Designing a Minibinder Against the Acetyltransferase YpeA

A surface rich in charged side chains is a difficult one to bind, because those groups are already well served by water. The chosen site on the bacterial acetyltransferase YpeA is mostly helical and mixes glutamates, aspartates and arginines with a few prolines and leucines. A binder must cover the nonpolar atoms while finding partners for the charges it buries.

Target sequence: MEPAPLSAIREFRPEDYETVRALWVRAGLALRPGDDLPDLLRFVERNPGLFLVAERDGEIVGTVMGADDGRRGWVYHLAVEPRLQGRGIGRRLMAEVEARLAARGVPKVNLHVAEGNERVVGFYRRLGYEPGGARMLGKYLR

Starting binder, 85 residues: MTANQMIIKQYLAGRRIERGIDAKKAFKEFKKVLKEFKKKVKKGEISEKQKDENIRFYEWMIQQNAGKNPDFVKVLEDAIKFLKQ

Structure prediction before any mutation:
Amino acid sequence: MEPAPLSAIREFRPEDYETVRALWVRAGLALRPGDDLPDLLRFVERNPGLFLVAERDGEIVGTVMGADDGRRGWVYHLAVEPRLQGRGIGRRLMAEVEARLAARGVPKVNLHVAEGNERVVGFYRRLGYEPGGARMLGKYLR
Amino acid sequence: MTANQMIIKQYLAGRRIERGIDAKKAFKEFKKVLKEFKKKVKKGEISEKQKDENIRFYEWMIQQNAGKNPDFVKVLEDAIKFLKQ
């Protein structure tokens, strides 16, 4: 085992907002109405300890957003700096958020993967996630 | 100071108000930042998108203070009215 991890994992701080948003764009995430600063602050207050960032040499290189809706856990916005992908950062972020969700008593964690993204499905399957067979339908209320 | 920096300051002050941690000082700080934000709105320096974000932010803070901190809730309600005009 290497004596120290390549990146440290900590909670998101409001001052990280611009950096995190830029990382999401570089990582190819589609930003939606729930991704503005007030929405993220509300998310953090509802899900303390579950919005995590990975840092390397003082730079944010990854994110994960965990949520507990009282019945299931959820993962959103798992993102890793493109030039640093394939080095275990995503796996470490998932392990940490899963551990925190488990400590809250969450029995199962769900997430969505865009249709046709078999590489990302493969990543999650290696972490023990299985396809659910259900369709996702959404409706904006604002 | 940018609109997002003002939201951050107001968020941090608002948490202290909610928790009763140095609440009088935090309330004064909140109002100081709000005054600066209102100035920028009057000068046309705040986009409609940013006004909508601030309205949603203040609505959320009102909800978090339901049944408490009535002077703070009044300040938030008045700020929303100002932005909707």
């Amino acid at each position: 085992m290497e004596p120290a991890p390549l990146s440290a994992i900590r909670e998101f701080r409001p001052e990280d907002y611009e950096t995190v948003r830029a990382l999401w764009v570089r990582a190819g995430l589609a930003l939606r109405p729930g991704d503005d600063l007030p929405d993220l602050l509300r998310f953090v207050e509802r899900n303390p300890g579950l919005f995590l960032v990975a840092e390397r040499d003082g730079e944010i290189v990854g994110t994960v957003m965990g949520a507990d809706d009282g019945r299931r856990g959820w993962v959103y916005h798992l993102a890793v700096e493109p030039r640093l992908q394939g080095r275990g950062i995503g796996r470490r972020l998932m392990a940490e958020v899963e551990a925190r969700l488990a400590a809250r008593g969450v029995p199962k964690v769900n997430l969505h993967v865009a249709e046709g993204n078999e590489r990302v499905v493969g990543f999650y399957r290696r972490l023990g996630y299985e396809p659910g067979g259900a369709r996702m339908l959404g409706k904006y209320l604002r | 100071m940018t609109a997002n920096q003002m939201i951050i300051k107001q968020y941090l002050a608002g948490r202290r108000i909610e928790r009763g941690i140095d609440a009088k000082k935090a309330f004064k700080e909140f109002k100081k930042v709000l005054k600066e934000f209102k100035k920028k709105v009057k000068k046309g320096e705040i986009s409609e998108k940013q006004k909508d974000e601030n309205i949603r932010f203040y609505e959320w803070m009102i909800q978090q203070n339901a049944g408490k901190n009535p002077d703070f809730v009044k300040v938030l309600e008045d700020a929303i009215k100002f932005l909707k005009q």

All structures here are predicted, and every effect on binding is a judgment computed from them, not a measurement. The binder meets the site with helices 1 and 3. Each mutant is compared with the parent, the best design so far, and replaces it only by ranking better. Residues belong to the binder unless marked as the target's.

Mutant 1. R15Y replaces a helix 1 arginine that forms a salt bridge with target E45. Predicted affinity falls sharply, and the model cannot place the binder reliably. Neutral tyrosine probably cannot stand in for the charge pair.

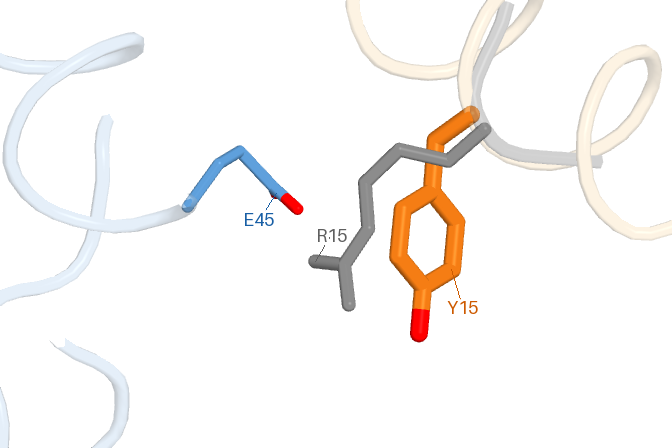
R15Y overlaid on the parent's pose near target E45, with the old side chain gray, the new one orange and target residues blue. Here and below, any dashes link polar atoms that lie close in one sampled model; only those that persist from model to model count as bonds in the text.

Mutant 2. N4I+E53W alters both helices. N4 hydrogen-bonds to target E18 and touches target L37, while E53 lies against target P38 and the like-charged D36. The mutant ranks worse. I4 contacts target Y17 and E18, and W53 spreads over target Y17, D36, L37 and P38, hydrogen-bonding to D36. The added packing may not repay the loss of the N4 hydrogen bond and of a salt bridge between K49 and target D36.

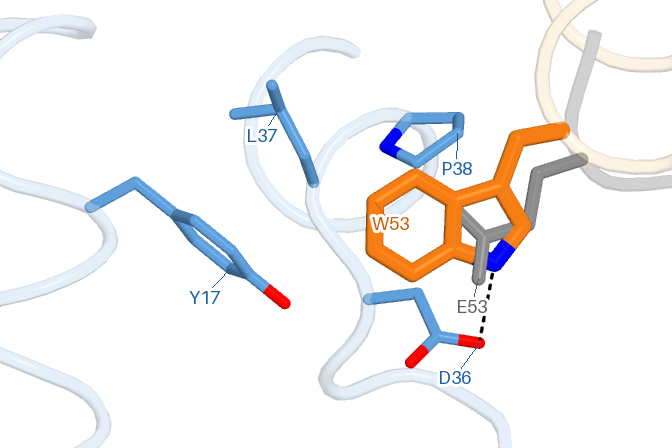
E53W with target Y17, D36, L37 and P38.

Mutant 3. R56A+W60Y changes two helix 3 residues. R56 forms salt bridges with target D36 and D39, close to target R142, and W60 rests on target R42 and E45. The pair underperforms badly in silico, leaving the binding mode uncertain. Removing two salt bridges is a plausible cause, though the smaller ring may contribute.

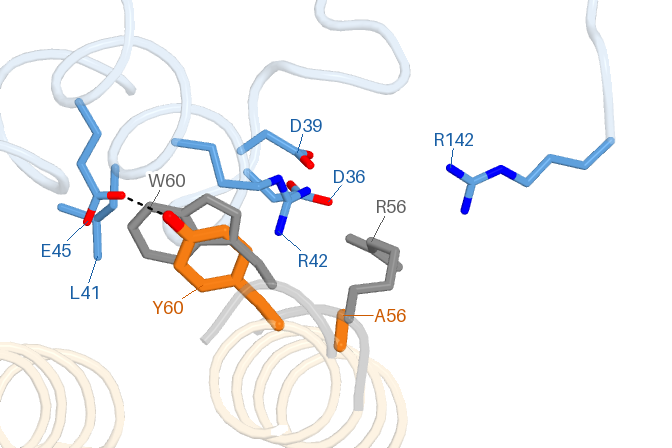
R56A+W60Y with target D36, D39, L41, R42, E45 and R142.

Mutant 4. Y11R+L12H changes neighbors in helix 1. Y11 lies on target P14, L41 and E45 and hydrogen-bonds to E45, whereas L12 only grazes target E15. This is expected to be a much weaker binder, with no dependable docked structure. Arginine could pair with the glutamate, but may cover the proline and leucine poorly.

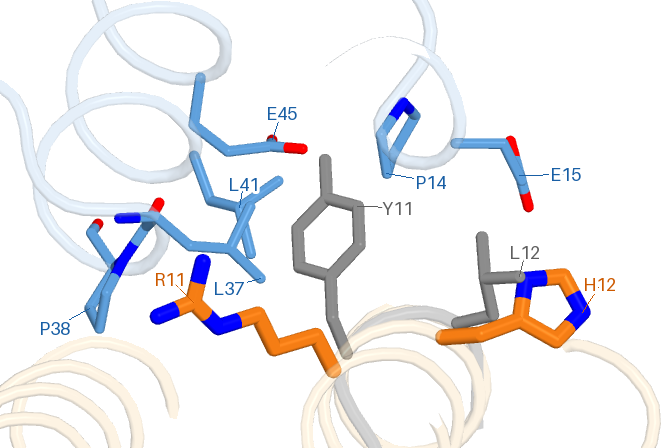
Y11R+L12H overlaid on the parent's pose near target P14, E15, L37, P38, L41 and E45.

Mutant 5. N4Y+W60F puts aromatic rings in place of the amide bonded to target E18 and the indole lying on target R42 and E45. The combination is computed to be highly unfavorable, and its placement is unresolved. Tyrosine may be too long to reproduce the N4 hydrogen bond, but either substitution could be responsible.

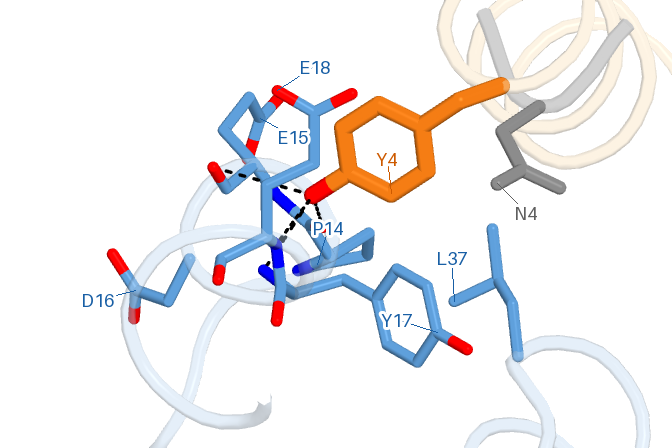
N4Y with target P14, E15, D16, Y17, E18 and L37.

Mutant 6. W60L exchanges that same indole, against target R42 and E45, for an aliphatic side chain. Predicted affinity rises, and this mutant becomes the parent. L60 contacts target L41 and R42, and F57 shifts from target P38 to L41. Q63 gains a hydrogen bond to target R42, and Q64 gains one to target E45. The compact leucine apparently lets helix 3 settle so that its neighbors reach these partners.

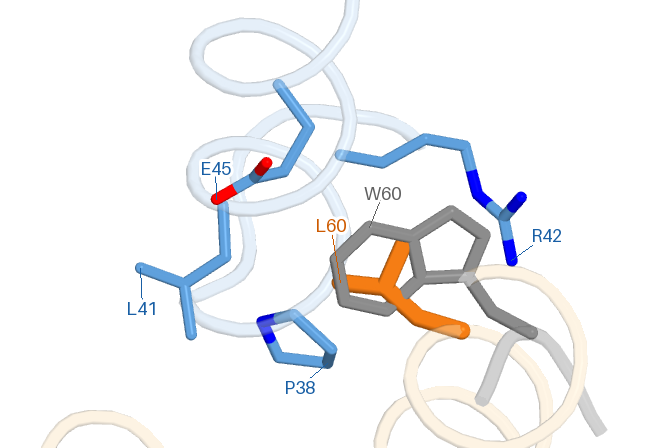
W60L with target P38, L41, R42 and E45.

Mutant 7. I8S+E53W replaces the isoleucine covering target P14, E15 and L37, along with the glutamate beside target D36 and P38. It ranks far worse, and no trustworthy complex emerges. W53 still allowed a defined complex in mutant 2, which casts suspicion on the small, polar serine, although the parents differ.

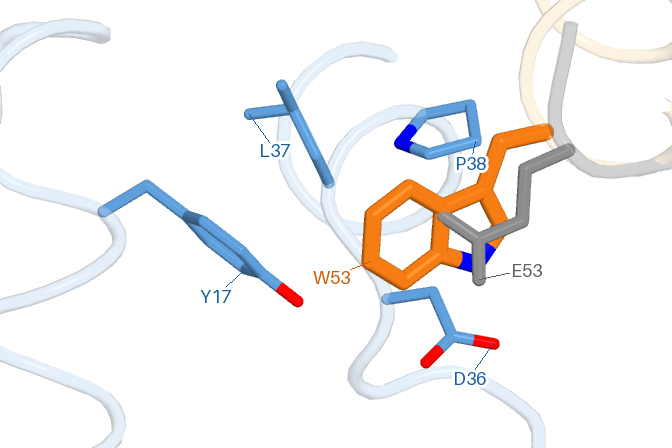
E53W overlaid on the parent's pose near target Y17, D36, L37 and P38.

Mutant 8. R15N+L60T shortens the arginine paired with target E45 and the leucine touching target L41 and R42. A steep drop in affinity is predicted, with the binder's position left in doubt. Losing the positive charge echoes mutant 1, and threonine offers less nonpolar surface than leucine, so both may cost something.

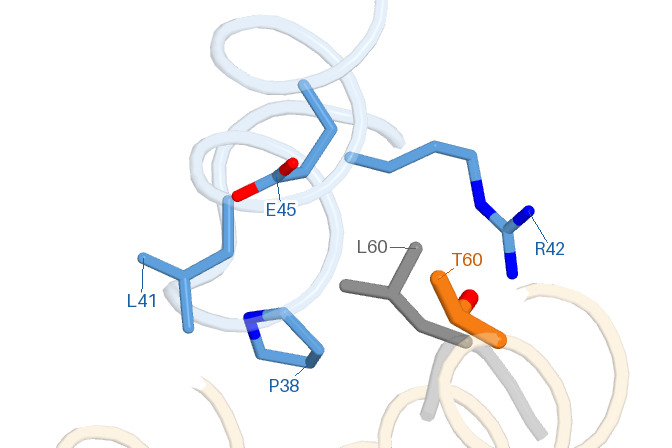
L60T overlaid on the parent's pose near target P38, L41, R42 and E45.

Mutant 9. I8K+E53F puts a charge where I8 meets target P14, E15 and L37, and removes the one beside target D36 and P38. The mutant greatly underperforms in silico and finds no convincing orientation. Both changes look sensible beside acidic residues, but lysine may be a poor cover for the proline and leucine.

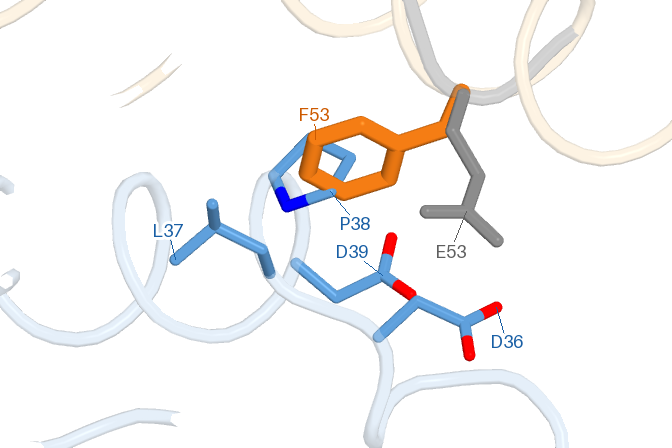
E53F overlaid on the parent's pose near target D36, L37, P38 and D39.

Mutant 10. Y11F+E53A removes the hydroxyl bonded to target E45 and trims the side chain touching target D36 and P38. Much weaker binding is expected, and the modelled arrangement is unreliable. The lost hydrogen bond, the lost packing or both may outweigh any relief of charge repulsion.

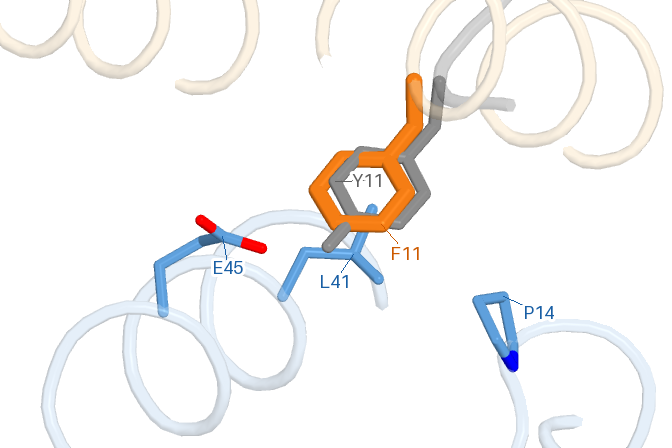
Y11F with target P14, L41 and E45.

Mutant 11. I8S+Y11F alters two residues that share target P14, with I8 also reaching target E15 and L37, and Y11 target L41 and E45. It ranks far below the parent, without a credible docking geometry. Nonpolar bulk and a hydrogen-bond donor disappear together, plausibly undermining helix 1.

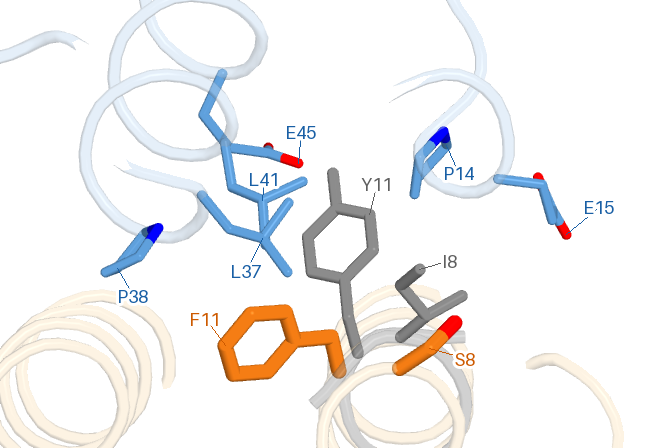
I8S+Y11F overlaid on the parent's pose near target P14, E15, L37, P38, L41 and E45.

Mutant 12. I8L+Y11M places other hydrophobic residues at the same two positions around target P14. The result is computed to be strongly unfavorable, and the complex is poorly defined. Hydrophobicity alone seems insufficient: leucine branches differently from isoleucine, and methionine lacks both ring and hydroxyl.

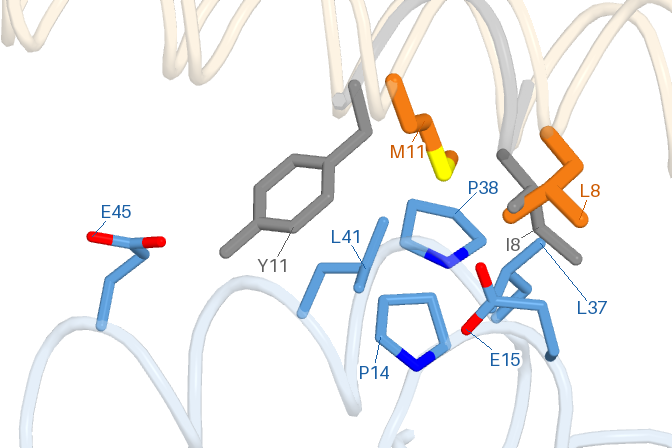
I8L+Y11M overlaid on the parent's pose near target P14, E15, L37, P38, L41 and E45.

Mutant 13. N4D converts the amide that contacts target E18 and L37 into a carboxylate. Predicted affinity plunges, and the model settles on no clear fit. Since the shape hardly changes, the likely cause is that a hydrogen-bond donor has become a negative charge facing a glutamate.

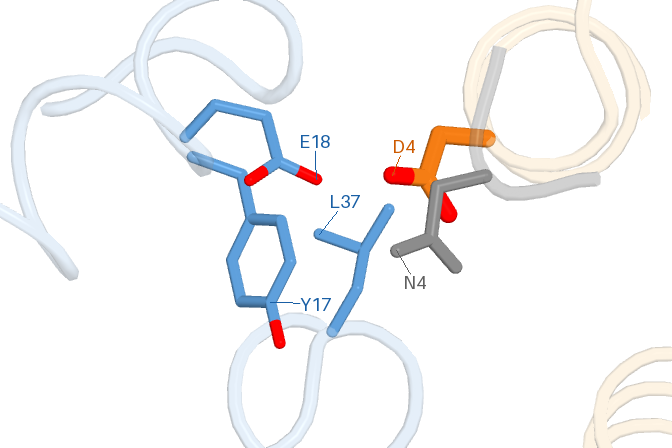
N4D with target Y17, E18 and L37.

Mutant 14. I7T changes a helix 1 residue whose only target contact is L37. The mutant ranks much worse and cannot be positioned with confidence. Threonine keeps the branching but is smaller and polar, which suggests that this contact needs nonpolar bulk.

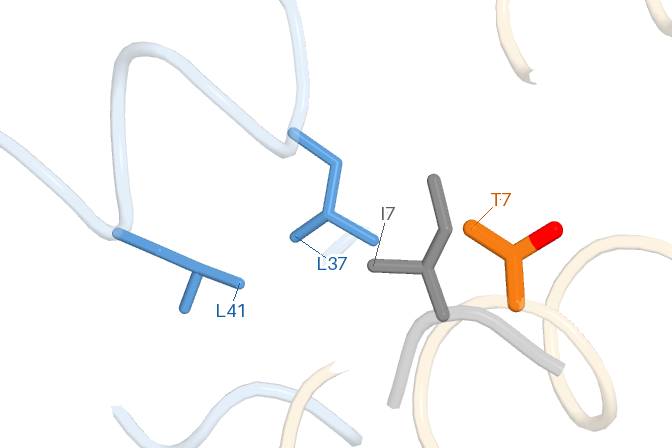
I7T with target L37 and L41.

Mutant 15. L12Y+F37L replaces the leucine that brushes target E15 and a helix 2 phenylalanine with no lasting target contact. It outperforms the parent in silico by a wide margin, and both substitutions are kept. Y12 lies against target P14 and E15 and hydrogen-bonds to E15, much as Y11 pairs its ring and hydroxyl with the surface next door. The binder's L37 also makes no lasting target contact. Y12 offers the visible explanation, but an effect of F37L on the fold cannot be excluded.

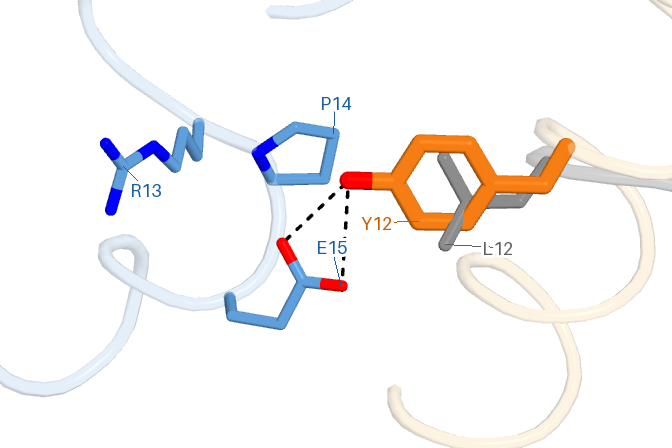
L12Y with target R13, P14 and E15.

Mutant 16. I7M+Q63E changes the isoleucine on target L37 and the glutamine hydrogen-bonded to target R42. This is expected to be a stronger binder, and it becomes the parent. M7 reaches target L37, P38 and L41, E63 forms a salt bridge with target R42, and R15 regains its salt bridge with target E45, which had lapsed in the parent. Wider nonpolar coverage and better charge pairing may both help, though neither substitution is tested alone.

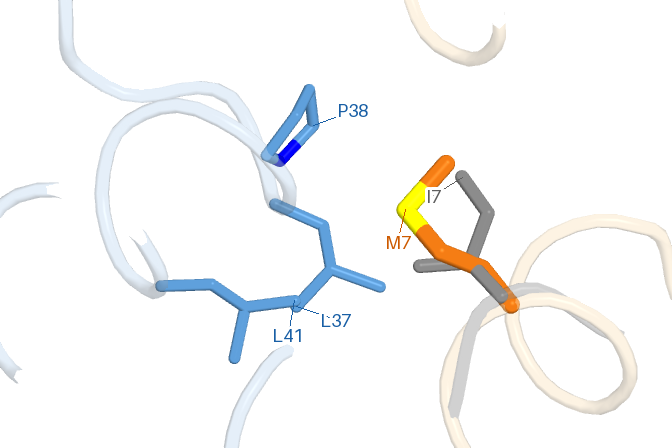
I7M with target L37, P38 and L41.

Mutant 17. I8A+Y11A reduces to methyl groups two side chains that together cover target P14, E15, L37, L41 and E45. It ranks far worse, with no well-supported binding mode. Alanines probably leave the middle of the site uncovered.

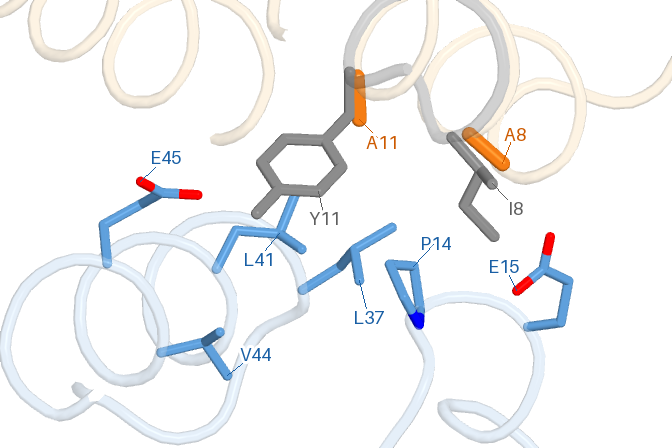
I8A+Y11A overlaid on the parent's pose near target P14, E15, L37, L41, V44 and E45.

The best design is mutant 16, which carries I7M, L12Y, F37L, W60L and Q63E. It ranks far better than the starting binder, and its interface is predicted with confidence.

Final sequence: MTANQMMIKQYYAGRRIERGIDAKKAFKEFKKVLKELKKKVKKGEISEKQKDENIRFYELMIEQNAGKNPDFVKVLEDAIKFLKQ

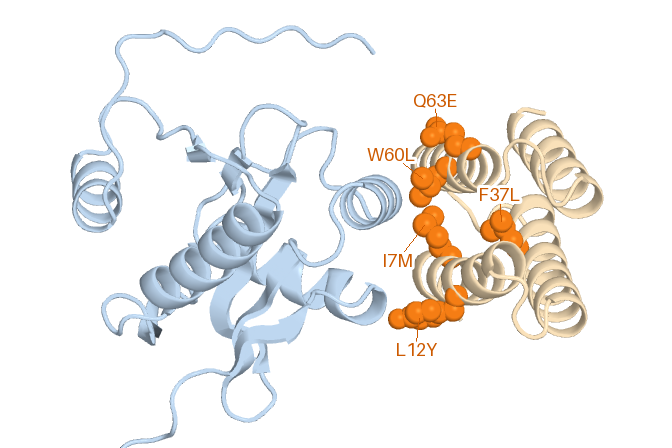
The final complex, with the target pale blue, the binder pale orange and side chains that differ from the start shown as orange spheres.

The predictions favor a nonpolar center bordered by matched polar groups. M7, I8, Y11, F57 and L60 cover the patch formed by target P14, L37, P38 and L41. Position 7 suits a sizable nonpolar side chain, and position 60 does better with leucine than with tryptophan. Isoleucine at 8 and tyrosine at 11 are best retained, although their replacements all came in double mutants.

At the border, the favored design offers hydrogen-bond donors to the target's glutamates: N4 to E18, Y12 to E15, and Y11 and Q64 to E45. It also pairs R15 with target E45, K49 with target D36, R56 with target D36 and D39, and E63 with target R42. The predictions argue against an acid at position 4, loss of the positive charge at 15, and small or polar residues over the nonpolar patch. E53 remains beside the like-charged target D36, and no mutant that replaces it ranks better, so an apparent charge conflict does not by itself justify a substitution.